The target is the methylated-DNA-[protein]-cysteine S-methyltransferase DNA binding domain-containing protein from Pseudomonadota.

Target sequence: MTTEEWHIRAERMITDCIGQGRCITYADLAEAACIPAPHRIHQLTIWLEDLMERDHGLGQPLRAAVVVSRTSGIPARGFFEKLDALGPEDDADPATRHQRLLAQLIPG

Starting antibody Fv, with its heavy chain (HC) and light chain (LC) each numbered sequentially: VH: QITLKESGPTLVKPTQTLTLTCTVSGFSLTSDLVNWIRQPPGKALEWLGVIQFGGNTFYNAAFMSRLTITKDNSKNQVVLTMNNMDPVDTATYYCARDNPYGTALSFDYWGQGTLVTVSS VL: DIQMTQSPSSLSASVGDRVTITCKASQDIREELAWYQQKPGKAPKLLIYDASTRATGVPDRFSGSGYGTDFTFTISSLQPEDIATYFCQQIRSTPVTFGQGTKLEIK

Structure prediction before any mutation:
């Protein structure tokens, strides 16, 4: 499995989740994209931050917001750290910030 | 500085209800989750449960009939209640922060633990 | 429930030695495994999560690998402060479960 191929699968899976109005966990996305070992979740996290930069640079909603941690139902800490680095100010708690971002992707 | 601290009784009689309070500092319960885990003397750790941001809980099925986890975000407290204690429930009880960088249910910061002895 | 079997149950090694501990899951857990260090009388300390990712502040001598059912934890050069019990945890399904541990002693 090449790096380019798993990026395509991951992006496709994210698009499907948005279209279905649902989120996906990091582990399930890594499996669905067939990310090669080792460091599968780390590779995914790096790519998701790159996806955030791309979407932000195009003025688009942040698609990475549909990828969440299983028990919290919100993205991991690194997502919010990257979000802050991109510059939009929002001093709400992470769950509220996440809900606002999802509303830009998934109406209703 | 992130800290968690368990407080409550250290001796409980069989059939009584245990209530333990985890007080957290250095993070908000609106930003991170807290789990309860116990360790019987000389044995493996046992996960008890977690309370989500909205108040829903995941419990270990082995304990769920006796177990309640609640929280008060403004007081920085997460409370474990376990009914009908038995001597086999003697253990060190920990609260721990859910690892915010992982896939969930690994624990990056732990309280020091409190030994609860269940005996007559 | 998913059972976690560690080996060895105990081992002795000298400072500077390479130490390897293994953990086997009773079913496929992908990379959803963590490693902890627990010193006597202390709470566990997270070392590795997602099978191979070091937690913040964990020295480079600690590493983990594996996928599926077979996992390895390695200390590349044992230090005196590494005396502890080490154990794995699966996080694939609830209830998340822990190995019984490997007691590491230094000669």
């Amino acid at each position: 499995m090449t790096t380019e191929e798993w990026h395509i699968r991951a992006e496709r899976m994210i698009t499907d989740c948005i279209g279905q109005g649902r989120c996906i966990t990091y582990a399930d996305l890594a499996e669905a994209a067939c990310i090669p070992a080792p460091h599968r979740i780390h590779q995914l996290t790096i790519w998701l931050e790159d996806l955030m930069e791309r979407d932000h640079g195009l003025g688009q909603p942040l698609r990475a917001a549909v990828v969440v941690s299983r028990t919290s139902g919100i993205p991991a800490r690194g997502f919010f750290e990257k979000l802050d680095a991109l510059g939009p100010e929002d001093d709400a708690d992470p769950a509220t910030r996440h809900q606002r971002l999802l509303a830009q992707l998934i109406p209703g | 500085q992130i800290t968690l601290k368990e407080s409550g009784p250290t001796l409980v009689k069989p059939t009584q209800t245990l209530t333990l309070t985890c007080t957290v500092s250095g993070f908000s319960l609106t930003s991170d989750l807290v789990n309860w885990i116990r360790q019987p003397p000389g044995k493996a750790l046992e996960w008890l449960g977690v309370i989500q941001f909205g108040g829903n809980t995941f419990y270990n099925a082995a304990f769920m009939s006796r177990l309640t986890i609640t929280k008060d975000n403004s007081k920085n407290q997460v409370v474990l209640t376990m009914n009908n204690m038995d001597p086999v429930d003697t253990a060190t009880y920990y609260c721990a922060r859910d690892n915010p960088y992982g896939t969930a249910l690994s624990f990056d910061y732990w309280g020091q633990g409190t030994l609860v002895t269940v005996s007559s | 429930d998913i059972q976690m079997t560690q080996s060895p149950s105990s081992l002795s090694a000298s400072v500077g030695d390479r130490v390897t501990i293994t953990c086997k899951a009773s079913q496929d857990i992908r990379e959803e495994l963590a490693w902890y260090q627990q010193k006597p009388g202390k709470a566990p300390k997270l070392l590795i999560y997602d099978a191979s990712t070091r937690a913040t502040g964990v020295p480079d001598r600690f590493s983990g690998s594996g996928y599926g059912t077979d996992f390895t934890f390695t200390i590349s050069s044992l230090q005196p402060e590494d005396i502890a019990t080490y154990f794995c945890q699966q996080i694939r399904s609830t209830p998340v479960t822990f190995g019984q541990g490997t007691k590491l002693e230094i000669k």

Every structure and binding outcome described here is a computational prediction, not a measurement.

The first mutant, HC Y101V, is predicted to impair binding severely. In the starting design, this CDR-H3 tyrosine lies against target R77 and E81 and hydrogen-bonds to E81. Valine has neither the reach of the ring nor a hydroxyl group, which may account for the loss. The mutant cannot be placed reliably on the target, so its contacts are unknown. The starting design remains the incumbent, the best design so far and the parent of the next mutant.

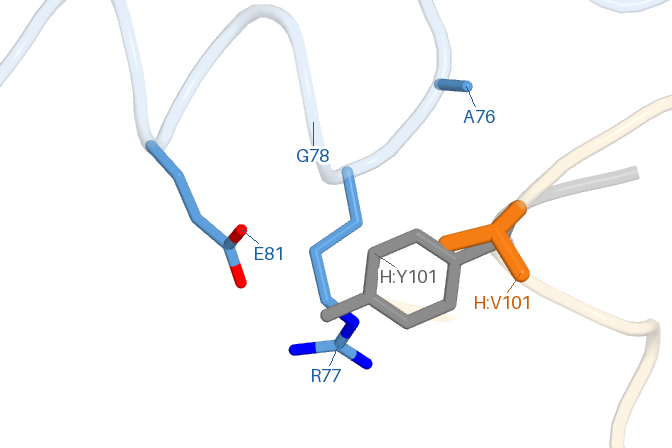
HC Y101V near target A76, R77, G78 and E81, with the old side chain in gray, the new one in orange and target residues in blue. Each close-up shows one of several predicted models, with close polar atoms joined by dashes; the text counts only contacts that most of the models share.

LC I91G, in CDR-L3, is computed to be unfavorable. The isoleucine's backbone hydrogen-bonds to target R70, whereas glycine only grazes that residue. HC G102 gains a backbone hydrogen bond to target S69, but packing on target S72 and I41 is reduced, and LC R30 comes close to the similarly charged target R70. Since the lost bond involves the main chain, the effect is probably indirect, perhaps through a change in loop shape. The incumbent is unchanged.

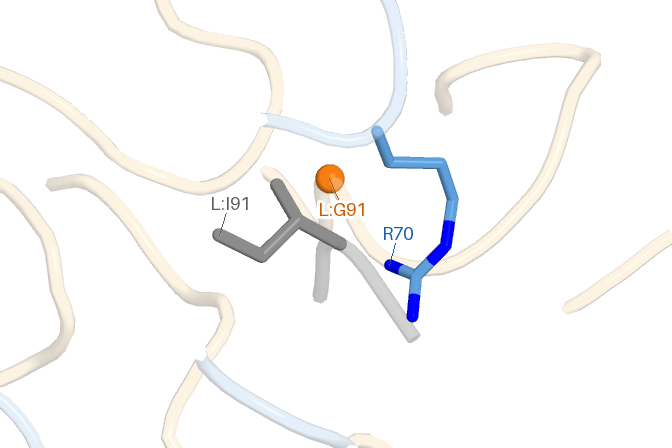
LC I91G beside target R70.

The LC T53L mutant is a poorer predicted binder and is set aside. The CDR-L2 threonine has no consistent contact with the target, while leucine rests against target H42. The contacts do not explain the decline, but they show that an added contact need not be a benefit.

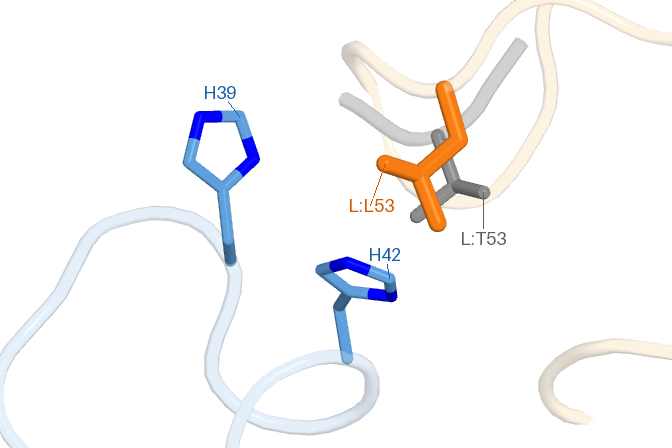
LC T53L with target H39 and H42.

HC V50T is predicted to be damaging. This CDR-H2 valine sits against target T71. Threonine is similar in shape but exchanges a methyl group for a hydroxyl, and it fails to hold the contact. LC E31 and LC E32 also lose their packing on target I41 and A27, respectively. The position appears to prefer a nonpolar surface, and valine stays.

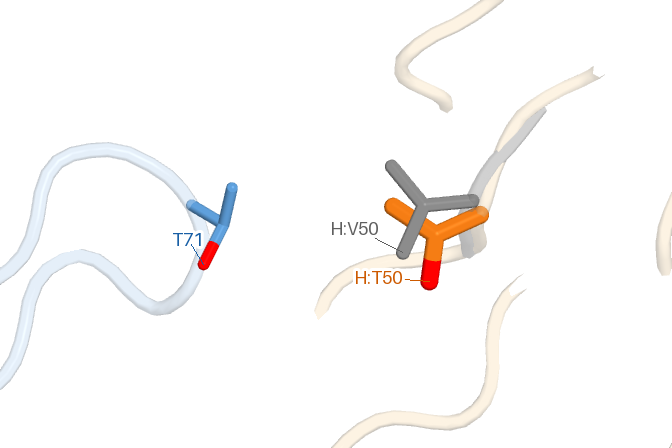
HC V50T beside target T71.

HC F53I, also in CDR-H2, is computed to be strongly unfavorable. Phenylalanine covers S72 and I74 in a target loop, and with isoleucine no dependable model of the complex emerges. Both side chains are hydrophobic, so the breadth and flatness of the ring may be what matters. The incumbent keeps its phenylalanine.

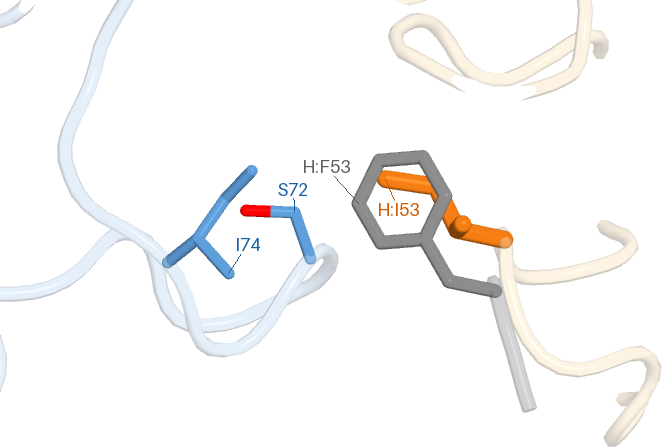
HC F53I with target S72 and I74.

The HC D32S mutant is a much poorer predicted binder. The CDR-H1 aspartate forms a salt bridge with target R77, which neutral serine cannot reproduce, and the mutant's position on the target is uncertain. Because the positively charged HC R97 also lies near target R77, a negative charge may be especially useful here. Aspartate is retained.

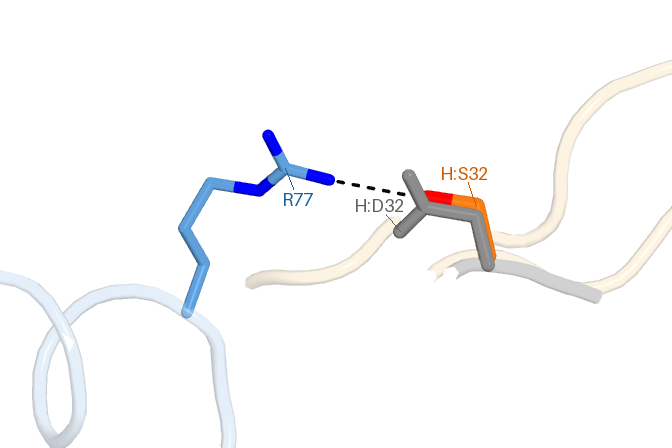
HC D32S beside target R77.

LC S52D is predicted to improve binding. The CDR-L2 serine already hydrogen-bonds to target H39. Aspartate preserves that interaction, adds a bond to the histidine's backbone and packs against it, plausibly because a carboxylate reaches farther and offers more ways to accept hydrogen bonds. CDR-H3 gains as well: HC G102 and HC T103 make backbone hydrogen bonds to target S69 and R70, respectively, and HC A104 settles against target R70. This mutant becomes the incumbent.

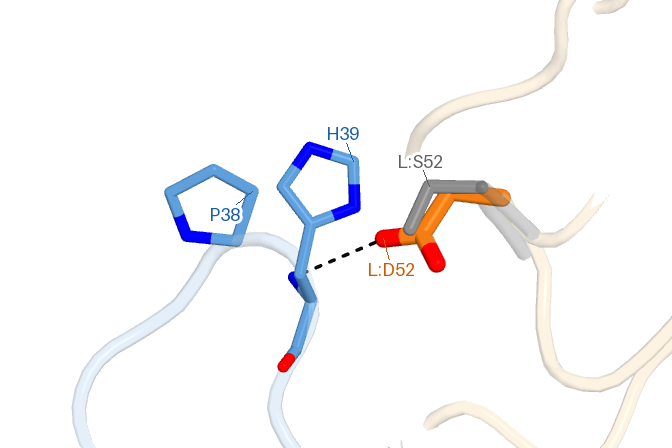
LC S52D with target P38 and H39.

LC E32F, in CDR-L1, is predicted to be highly damaging. In the incumbent, the glutamate touches target A27 and forms a salt bridge with target R70. Phenylalanine keeps only the A27 contact. The backbone bonds from HC G102 and HC T103 disappear too, as does the packing of HC V50 on target T71. The salt bridge may help to position this target loop for the heavy chain, and the glutamate is kept.

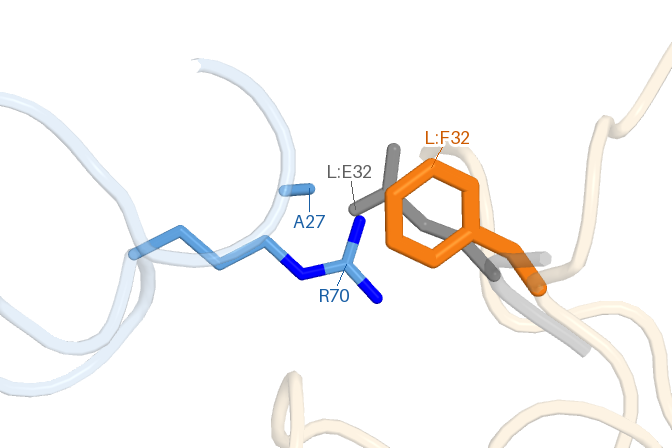
LC E32F with target A27 and R70.

HC L105F, in CDR-H3, is computed to be favorable. Like leucine, phenylalanine packs against target T71, but its backbone now hydrogen-bonds to that residue as well. HC D98 also gains packing and a hydrogen bond there, although HC G102 loses its bond to target S69. The larger side chain may seat the loop so that its polar groups meet the threonine more effectively. The new incumbent carries LC S52D and HC L105F.

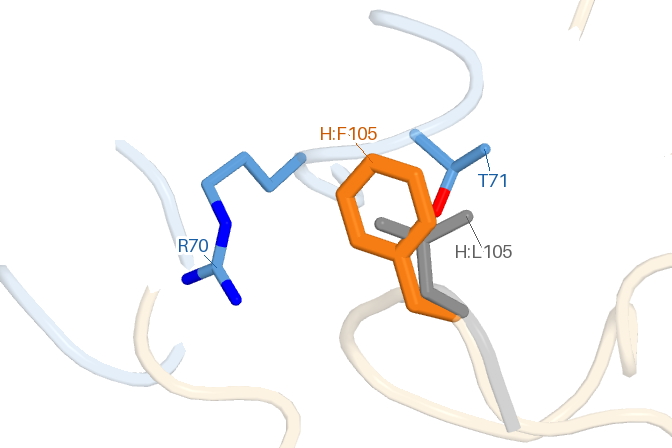
HC L105F with target R70 and T71.

HC D98I is predicted to impair binding greatly and is not adopted. Isoleucine still contacts target T71 but cannot make the aspartate's hydrogen bond. HC A104 trades its packing on target R70 for a backbone bond to target T71, HC T103 leaves target I41, and LC E31 loses a salt bridge with target R40. Nonpolar bulk seems a poor substitute for the carboxylate.

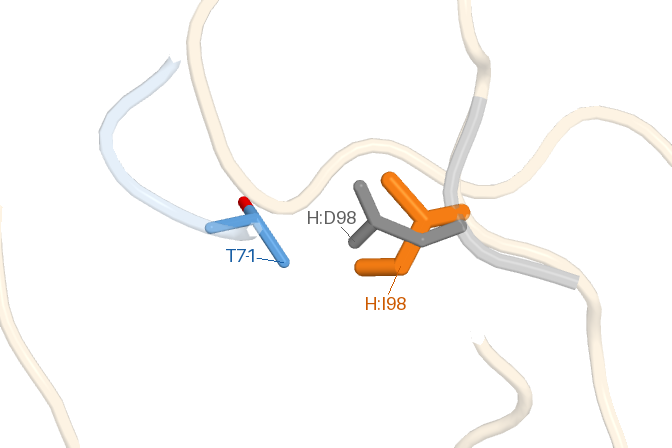
HC D98I beside target T71.

The LC E32T mutant is a far poorer predicted binder than the incumbent. Short, neutral threonine makes no salt bridge with target R70 and scarcely reaches target A27. HC F53 and HC T103 also lose contact with target A95 and Y26, respectively. A large aromatic residue and a small polar one both fare badly here, which suggests that glutamate's charge and reach are the useful properties. It stays in place.

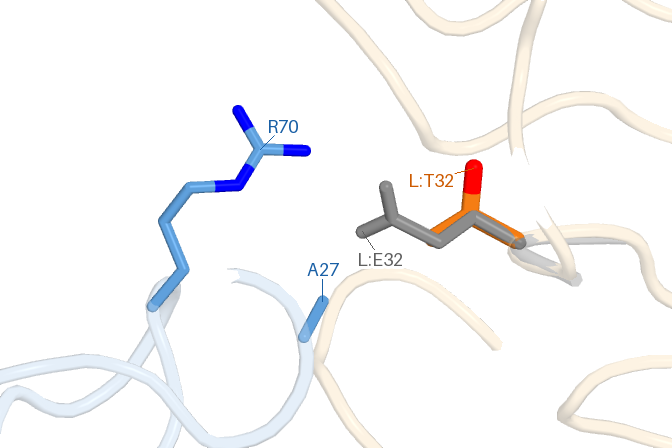
LC E32T with target A27 and R70.

HC D98G is computed to be very unfavorable. Removing the side chain abolishes both its hydrogen bond and its packing with target T71. As with isoleucine, HC A104 gains a backbone bond to that threonine while packing elsewhere is lost. Neither replacement supplies the aspartate's side-chain hydrogen bond, a likely common cause of the two outcomes, and the incumbent stands.

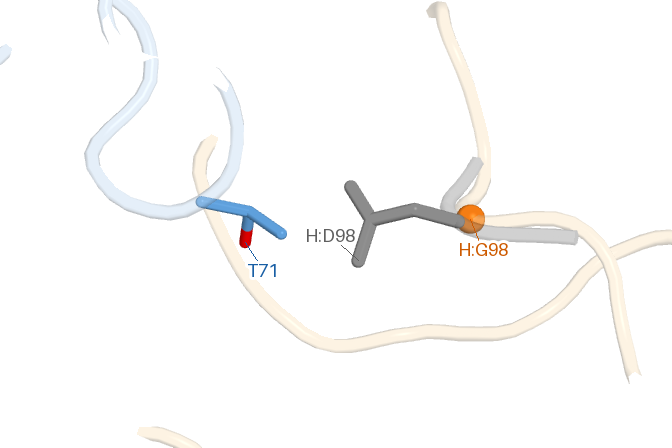
HC D98G beside target T71.

HC A104T is predicted to impair binding. Alanine fits against target R70, whereas the larger threonine only brushes target S69 and T71. HC D98 loses its hydrogen bond to target T71, and LC R92 ends up near the like charge of target R70. A branched side chain may disturb the close fit of CDR-H3, and alanine is retained.

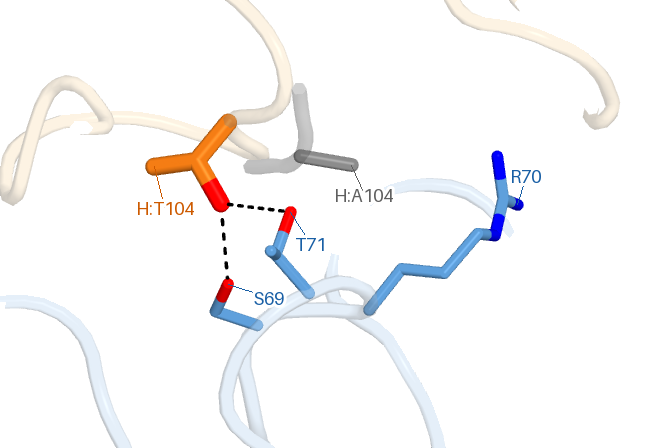
HC A104T with target S69, R70 and T71.

HC L33V, in CDR-H1, is predicted to be severely damaging. Leucine spans target T71 and S72, but the shorter valine reaches only S72. New packing between HC F105 and target R70 does not compensate. The length needed to reach target T71 appears important, so even this conservative mutation is rejected.

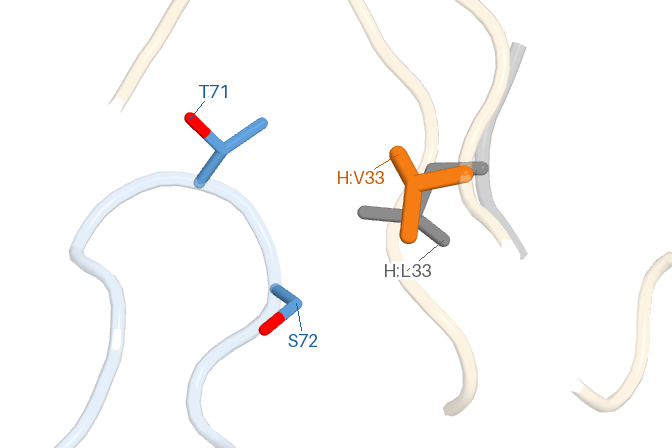
HC L33V with target T71 and S72.

The HC G102L mutant is a much poorer predicted binder. Glycine and leucine both make only glancing contact with target S69 and A76, so the local contacts explain little. Farther away, HC T103 and LC E31 lose their packing on target I41, and LC D52 loses its bond to the backbone of target H39. Glycine may permit a CDR-H3 conformation that leucine disfavors, and it is kept.

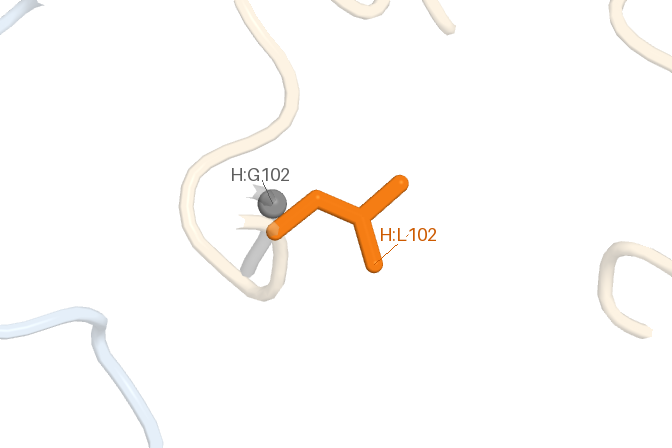
Close-up of HC G102L.

LC I91G, now made in the incumbent carrying LC S52D and HC L105F, is predicted to be advantageous. As before, the position loses its backbone bond to target R70, while HC G102 gains one to target S69. This time HC A104 also gains a backbone bond to target T71, LC E31 packs against target R40, and LC R30 makes no new approach to target R70. Some heavy-chain packing on target S72, I41 and R70 is lost. Glycine may allow a rearrangement that pays off only with the altered neighboring loops, though neither earlier mutation can be singled out as the cause. This mutant becomes the incumbent.

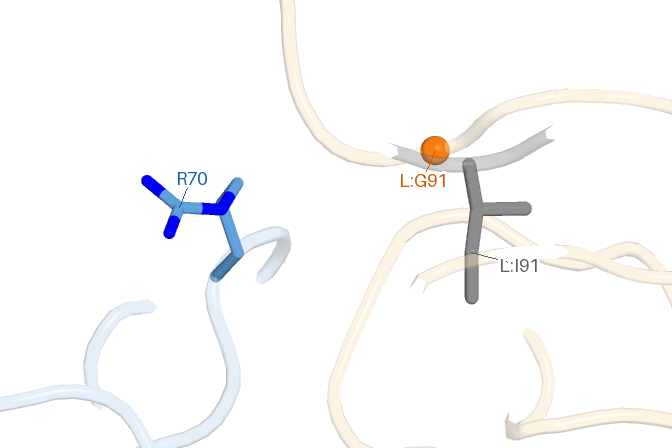
LC I91G beside target R70.

The best design overall combines LC S52D, HC L105F and LC I91G. It is a far better predicted binder than the starting design, and its interface is modelled with confidence.

Final sequence: VH: QITLKESGPTLVKPTQTLTLTCTVSGFSLTSDLVNWIRQPPGKALEWLGVIQFGGNTFYNAAFMSRLTITKDNSKNQVVLTMNNMDPVDTATYYCARDNPYGTAFSFDYWGQGTLVTVSS VL: DIQMTQSPSSLSASVGDRVTITCKASQDIREELAWYQQKPGKAPKLLIYDADTRATGVPDRFSGSGYGTDFTFTISSLQPEDIATYFCQQGRSTPVTFGQGTKLEIK

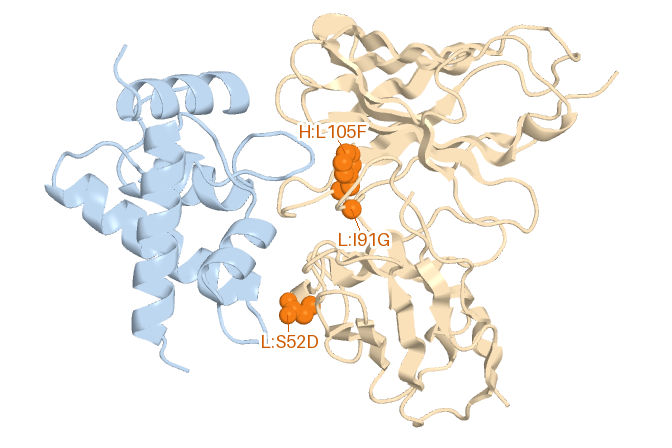
The whole final complex, with the target in pale blue, the binder in pale orange and the side chains that differ from the start as orange spheres.

The predictions favor a binder that surrounds the target loop from S69 to I74 with hydrogen bonds and closely fitted side chains. Around target T71, they prefer aspartate at HC 98, phenylalanine at HC 105 and the full length of leucine at HC 33, with an aromatic ring at HC 53 against target I74. Small residues at HC 102 and HC 104 suit a CDR-H3 that engages the loop through its backbone. Valine is preferred to threonine at HC 50 in the starting design, while glycine at LC 91 is favored only in the background carrying the other two mutations.

Charged and polar target residues are best met by complementary partners: aspartate at HC 32 for target R77, glutamate at LC 32 for target R70, aspartate at LC 52 for target H39, and tyrosine at HC 101 for target R77 and E81. The predictions disfavor neutralizing these acids, replacing the aromatic rings with branched aliphatic side chains, enlarging the small CDR-H3 residues, and placing leucine at LC 53 beside target H42.